# A minibinder for an SH3 domain-containing protein from Actinomycetes

The surface this binder covers is a patch of beta strands and neighbouring loops, where aromatic rings lie among charged side chains and exposed backbone. It belongs to an SH3 domain-containing protein from Actinomycetes, and the binder is a helical miniprotein of 86 residues. Every structure here, and every effect on binding, comes from computation rather than experiment.

Target sequence: MLERIRAAAVLAVAAAAVTAAPAHATVQSGSGTINDPWVPTRAAHITCQTATLFGNYTPGQGHSDPIATLVQGNYIGVRYITADHYSADVFWHGSSKWGFLLRDCFALN

Starting binder: MSLKELYGLSKKELVRLYLKAKKEGNFDEMDMVKEVLSEKLGLEFKPPGKATNKLFEDIESNYDKFKDVDSLEKFVKEMEKKFKNQ

Backbone model:
Amino acid sequence: MLERIRAAAVLAVAAAAVTAAPAHATVQSGSGTINDPWVPTRAAHITCQTATLFGNYTPGQGHSDPIATLVQGNYIGVRYITADHYSADVFWHGSSKWGFLLRDCFALN
Amino acid sequence: MSLKELYGLSKKELVRLYLKAKKEGNFDEMDMVKEVLSEKLGLEFKPPGKATNKLFEDIESNYDKFKDVDSLEKFVKEMEKKFKNQ
Repeated sequence: MLERIRAAAVLAVAAAAVTAAPAHATVQSGSGTINDPWVPTRAAHITCQTATLFGNYTPGQGHSDPIATLVQGNYIGVRYITADHYSADVFWHGSSKWGFLLRDCFALN
Repeated sequence: MSLKELYGLSKKELVRLYLKAKKEGNFDEMDMVKEVLSEKLGLEFKPPGKATNKLFEDIESNYDKFKDVDSLEKFVKEMEKKFKNQ
């Protein structure tokens, strides 16, 4: 059990950086709907153990075209939440992936 | 950059900015460029679909290649042609 104090300090700095992703000061716009998405995106994180990112969501029919699997704590940017509040259009932050996640599998930061 | 400023950039400039933003850890700008570039190419991105995801995957995979201006120009022209017929 070596260097726990130093590891904790490093984790605290990283945690502060993650938790410091509130609203961007000068550029935030939009209502978070499909025709008026948030710009820049709203910072959020995955709360389910795993969450499938889908390439498509159709209200009343569901998600299709799985493209990635995110895990708890992964950081995302939410563009909009669907009108039925079931899904959201998101960027997987720092990746090339863009798609739909279950609304219940993330929390806004 | 502001969203208005991003819309003023060429597709070639947007590809370079995407890669620069990723390298610098400016992930919010990276995401804004994804939206603007997709719109300029006429991609269906509500939902984004496979074509849109493939585009950005290809951009990232060719980071070193796109330092060569001719390679970047060729890529952009290929994408313009591909998505004109969607």

In the starting model, the binder's helix 3 lies against the target's F91 and H93, the following loop covers R79, W98 and F100, and helix 4 reaches D65, K97 and W98. Each step makes one mutation in the binder and compares the result with the current lead, the best design so far.

## Helices 3 and 4

Problem: The binder's D31, in helix 3, rests against the target's F91. If we swap in D31E, does the predicted hold on the target change?

Solution: Yes, it is predicted to weaken greatly, and the model finds no reliable placement for the binder. The extra methylene may fit poorly in this starting arrangement, but there are no contacts to confirm that.

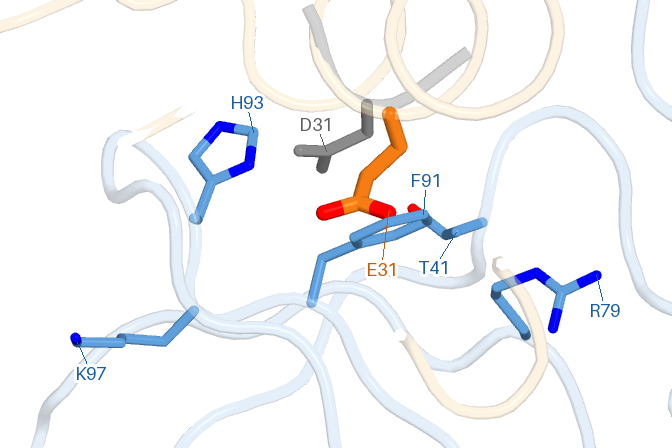
D31E laid onto the earlier pose, with the old side chain in gray, the new one in orange, and target residues including T41, R79 and F91 in blue. Dashes in these pictures mark polar contacts in a single prediction; the text follows the consensus of the predictions, so the two can differ.

Problem: The binder's G49, in helix 4, has no steady contact with the target. Does G49Y hurt or help predicted binding?

Solution: It helps, and this variant becomes the current lead. Y49 lies against the target's D89, W98, G99 and F100, hydrogen bonds to D89, and forms a backbone-to-backbone hydrogen bond with G55. Tyrosine probably suits this spot because it offers a ring to the aromatic residues and a hydroxyl to the acid. The whole binder also shifts: its D31 now reaches the target's W98, while its K50 loses a salt bridge to D65.

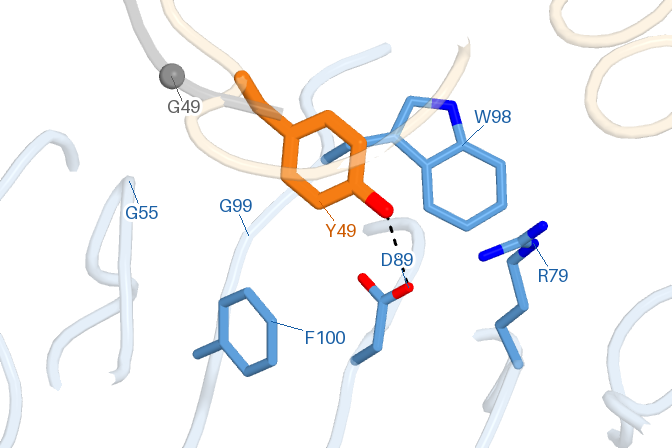
G49Y with the target's G55, D89, W98, G99 and F100.

Problem: The binder's N53, in helix 4, touches the target's K97 and hydrogen bonds to the backbone of W98. Is predicted binding diminished by N53I?

Solution: Yes, severely, and no dependable pose emerges. Isoleucine cannot hydrogen bond through its side chain, so it likely leaves the target's backbone without a partner.

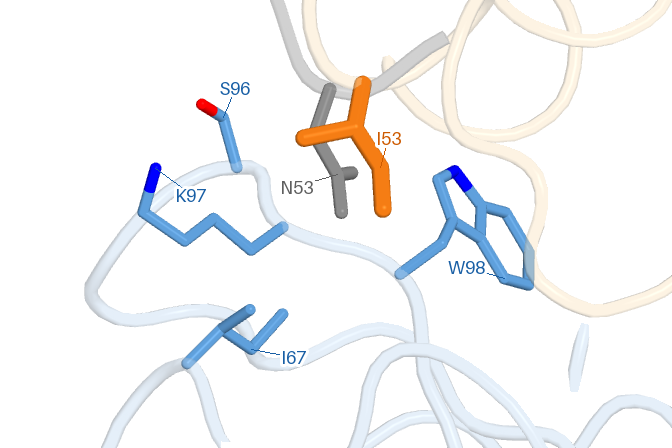
N53I laid onto the earlier pose, near the target's S96, K97 and W98.

Problem: In the current lead, D31 touches the target's P40, T41, F91 and W98, and hydrogen bonds to both the side chain and backbone of T41. Is D31V predicted to bind worse?

Solution: No, it is about equivalent, and D31 stays. Valine touches the same residues without the hydrogen bonds, while the binder's M30, M32 and K34 lose some packing. Nonpolar contact may make up for the lost polar bonds.

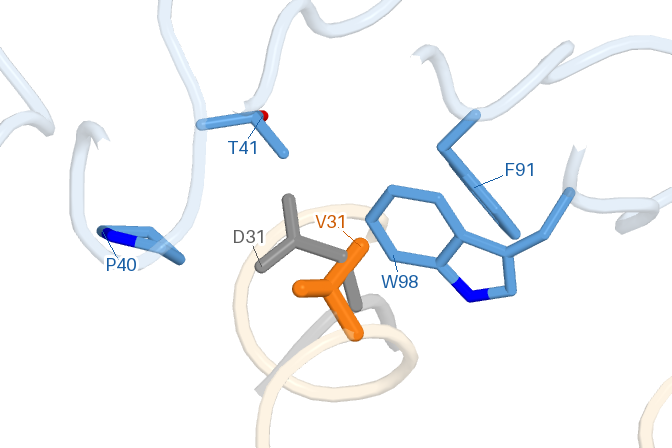
D31V with the target's P40, T41, F91 and W98.

Problem: D31 is thus still bonded to the target's T41, beside P40, F91 and W98. If we make D31E now, with Y49 present, does the modelled hold change?

Solution: Yes, the binder is predicted to hold on better, and E31 is carried forward. It keeps the hydrogen bonds to T41 and the packing against F91 and W98, although the binder's E35 loses its salt bridge to R79. The same mutation fared very badly in the starting design, so the shift that came with Y49 probably gives the longer side chain a better fit.

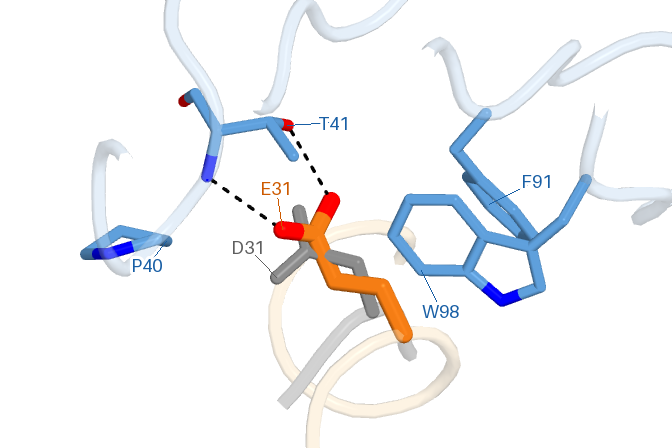
D31E with the target's P40, T41, F91 and W98.

Problem: The binder's N53 still touches the target's K97 and bonds to the backbone of W98. Does N53F hurt or help in the prediction?

Solution: It hurts badly, leaving the binder's position uncertain. A branched side chain and an aromatic one have now fared alike here, which suggests that the small, hydrogen-bonding amide is what matters.

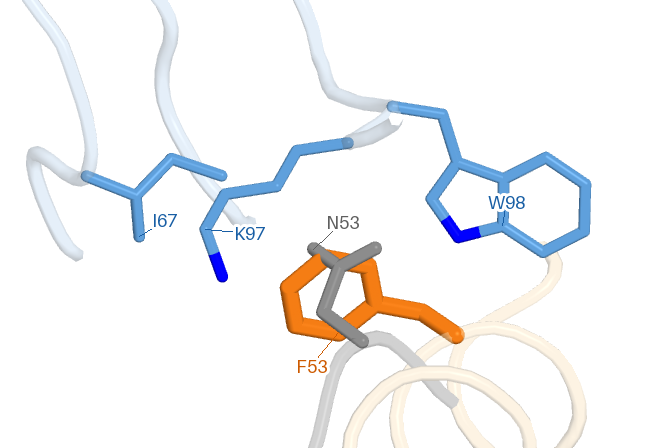
N53F near the target's I67, K97 and W98.

## The loop and the first two helices

Problem: The binder's F45, in the loop before helix 4, lies against the target's R79 and W98. Is binding expected to diminish with F45L?

Solution: Yes, sharply, and the model cannot settle on a complex. Leucine is still hydrophobic, but it lacks the flat face that probably lets phenylalanine fit against arginine and tryptophan.

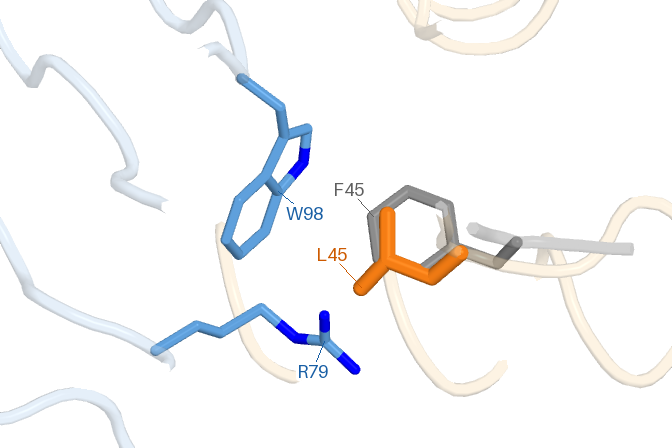
F45L near the target's R79 and W98.

Problem: The binder's L3, in helix 1, touches V39 in a target loop. Is L3W a worse predicted binder than the current lead?

Solution: Yes, far worse. W3 still touches V39, and the binder's K34 moves its packing from the target's F91 to W98. The bulky ring may disturb how the helices sit, though these small changes do not explain so large a loss.

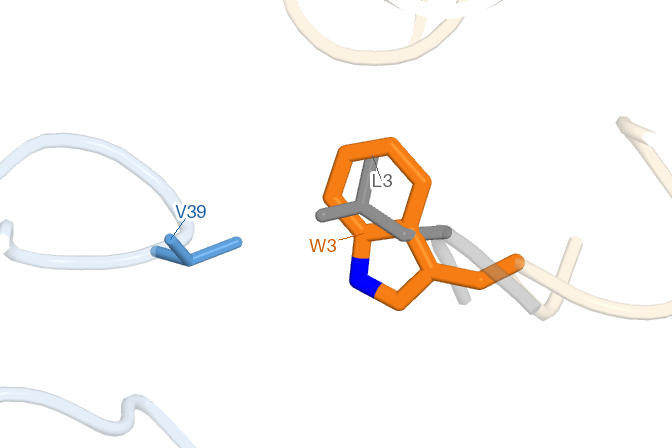
L3W with the target's V39.

Problem: The binder's K22, in helix 2, only grazes the target's S96. If we swap in K22N, does the predicted hold differ?

Solution: Not really, and K22 stays. Asparagine also just brushes S96, so this position seems peripheral. A salt bridge appears between the binder's E57 and the target's K97 without any clear benefit.

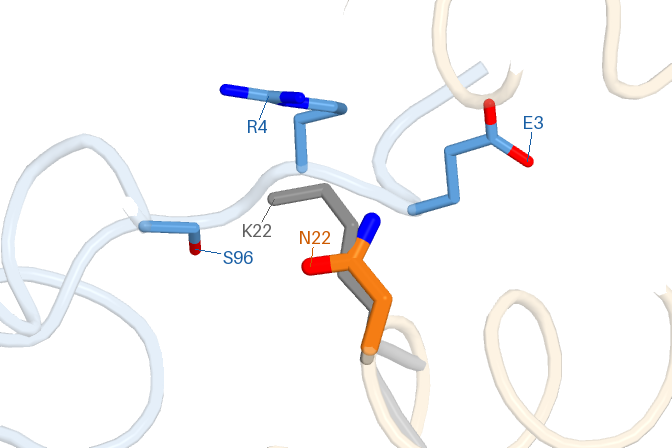
K22N with the target's E3, R4 and S96, the old binder laid onto the new pose.

## Around the target's W98 and F91

Problem: The binder's T52, in helix 4, has no consistent target contact in the current lead. Does T52I hurt or help modelled binding?

Solution: It helps, and I52 joins the current lead. The new side chain makes only glancing contact with the target's W98, too little to explain the gain. Isoleucine favors helices more than threonine does, so it may steady the segment carrying Y49 and N53.

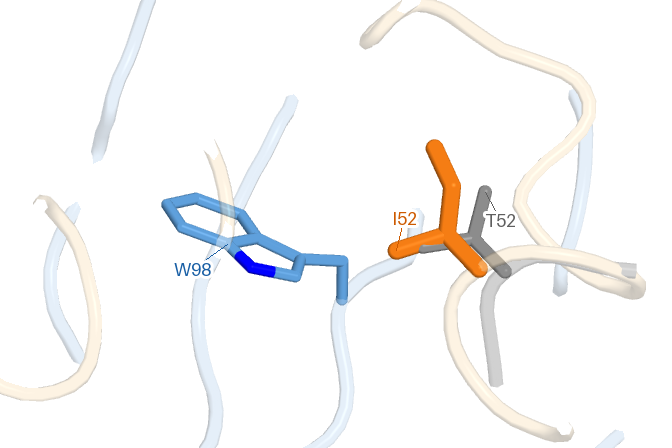
T52I with the target's W98.

Problem: The binder's F27, in helix 3, packs against the target's F91 and H93. Is predicted binding diminished by F27S?

Solution: Yes, it is diminished, so F27 stays. Serine makes no lasting contact, and the binder's L3 also comes away from the target's V39. In this design, nothing appears to replace the lost ring packing.

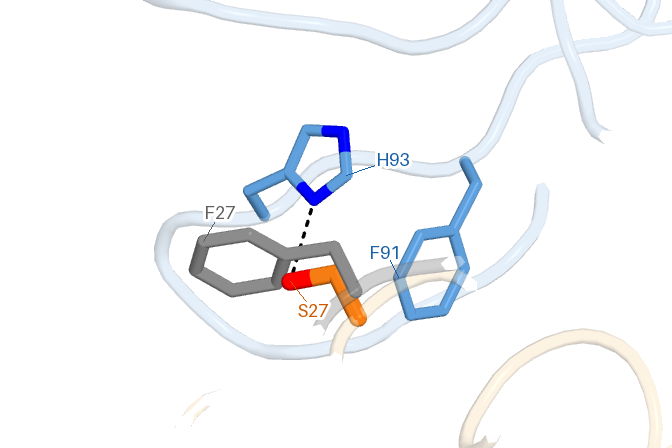
F27S with the target's F91 and H93.

Problem: The binder's F45 still sits against the target's R79 and W98. Is F45Y expected to bind worse than the current lead?

Solution: Yes, much worse. Yet Y45 keeps that packing, hydrogen bonds to W98 and bonds through backbone to R79, and the binder's Y49 also gains a hydrogen bond to R79. These contacts do not account for the loss. Burying a hydroxyl may cost more than it returns; together with F45L, this suggests a site closely matched to phenylalanine.

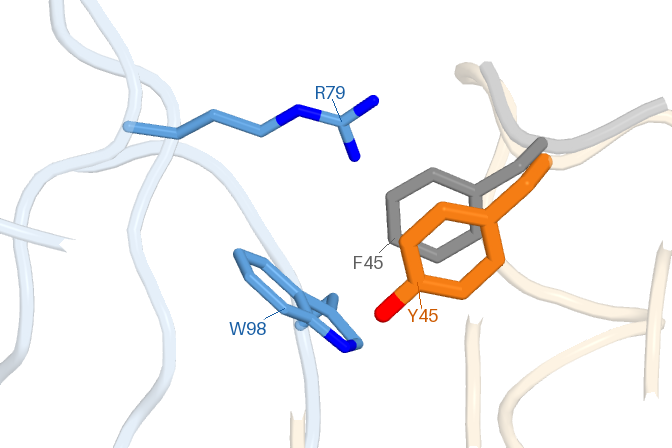
F45Y with the target's R79 and W98.

Problem: The binder's M30, in helix 3, lies against the target's F91. If we swap in M30K, does the computed hold change?

Solution: Yes, it is predicted to fall steeply. K30 leaves F91 and hydrogen bonds to the target's S96, while the binder's E31 loses its grip on T41 and bonds to W98 instead. Salt bridges from the binder's E35 to R79 and E57 to K97 do not make up for this. A charge in place of nonpolar packing probably pulls helix 3 out of position.

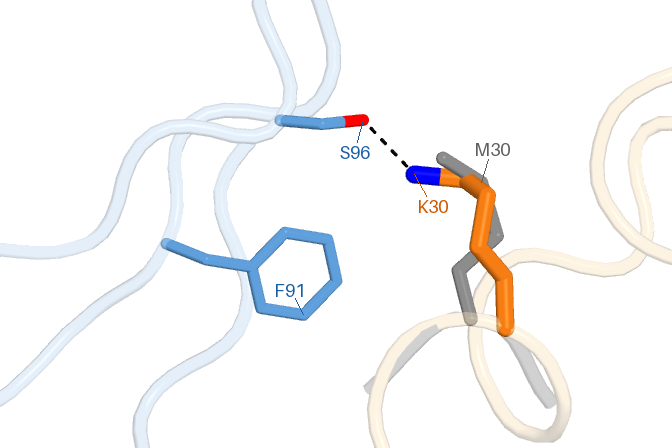
M30K with the target's F91 and S96.

## The binding face of helix 3

Problem: The binder's K34 touches the target's F91 and hydrogen bonds to the backbone of S96. Does K34Q hurt or help predicted binding?

Solution: It helps, and Q34 is carried forward. Glutamine gives up the F91 contact but keeps the S96 bond and adds one to W98, while the binder's E35 regains its salt bridge with R79. An amide can both donate and accept hydrogen bonds, which likely suits a backbone carbonyl and a tryptophan NH close together.

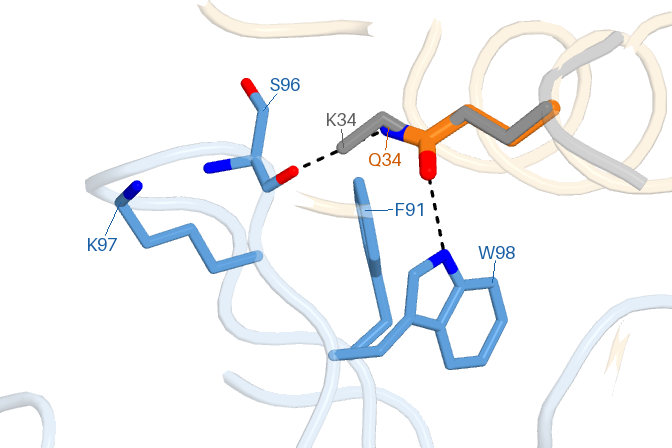
K34Q with the target's F91, S96, K97 and W98.

Problem: With Q34 in place, the binder's F27 still covers the target's F91 and H93. Is predicted binding diminished by F27S in this setting?

Solution: No, it is about the same, and the current lead keeps F27. This time serine touches H93 and hydrogen bonds to it. That bond, or the support of Q34, may offset the missing ring.

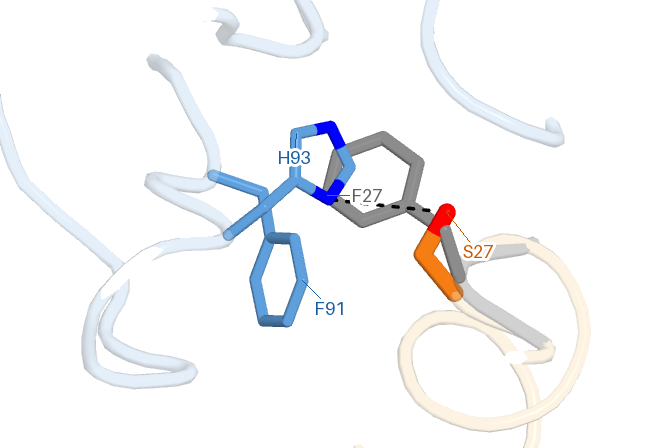
F27S with the target's F91 and H93, the old binder laid onto the new pose.

Problem: The binder's M30 now only skims the target's F91 and S96. Is M30I worse than the current lead in the prediction?

Solution: No, it is roughly equivalent and is not kept. I30 packs against F91 and the binder's K22 bonds to S96, but its F27 loses contact with F91, so the changes may cancel. Compared with M30K, this suggests that staying nonpolar matters more here than exact shape.

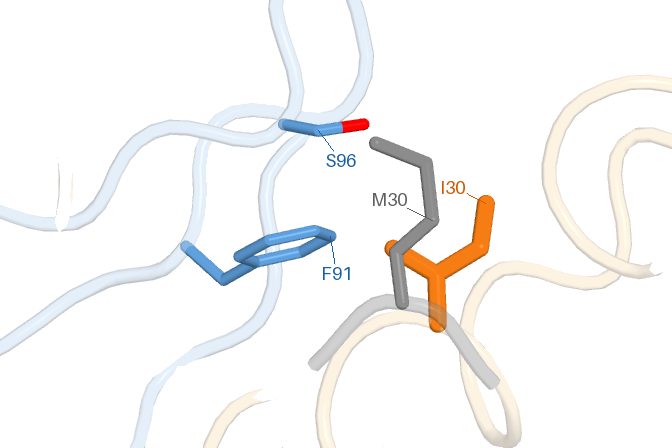
M30I with the target's F91 and S96.

Problem: The binder's E31 hydrogen bonds to the side chain and backbone of the target's T41, and lies against T41, F91 and W98. If we swap in E31Q, does the predicted hold change?

Solution: Yes, it weakens, so E31 stays. Glutamine keeps the packing and the bond to the T41 side chain but loses the backbone bond. At this length, a carboxylate probably serves T41 better because both its oxygens accept hydrogen bonds.

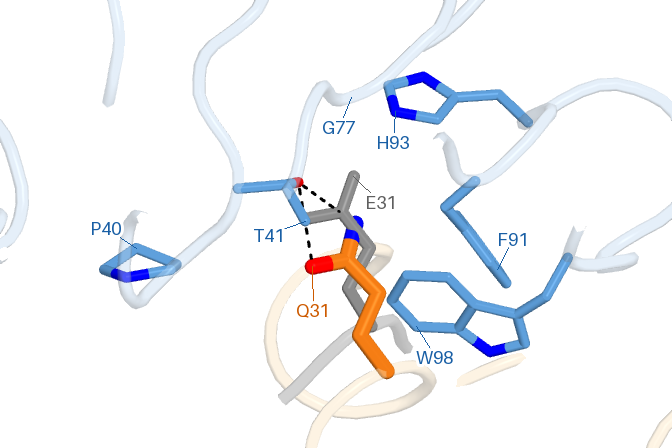
E31Q with the target's P40, T41, F91 and W98.

## The whole interface

The best design overall is D31E/K34Q/G49Y/T52I. It is predicted to bind far better than the starting design, and its interface is modelled with confidence.

Final binder: MSLKELYGLSKKELVRLYLKAKKEGNFDEMEMVQEVLSEKLGLEFKPPYKAINKLFEDIESNYDKFKDVDSLEKFVKEMEKKFKNQ

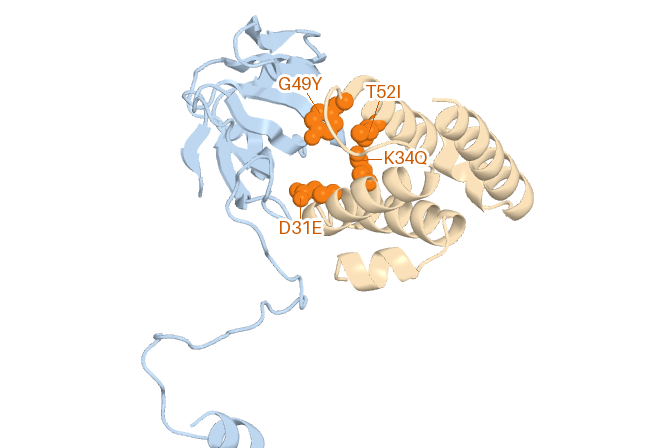
The final complex, with the target in pale blue, the binder in pale orange, and side chains that differ from the start as orange spheres.

The predictions favor a binder that surrounds the target's W98. They favor tyrosine at binder position 49, reaching D89, W98 and F100; phenylalanine at 45, against R79 and W98; asparagine at 53, bonded to the W98 backbone; and glutamine at 34, linking S96 and W98. Once Y49 is present, glutamate is preferred at 31, bonded to the target's T41. Isoleucine at 52 and a nonpolar residue at 30 appear to play supporting roles, while the ring at 27 is dispensable only in the later design.

The predictions disfavor bulky nonpolar residues at binder position 53, leucine or tyrosine at 45, lysine at 30, tryptophan at 3 and glutamine in place of E31. Extra hydrogen bonds and salt bridges do not reliably improve predicted binding, and a mutation's effect can depend on what the rest of the binder already carries.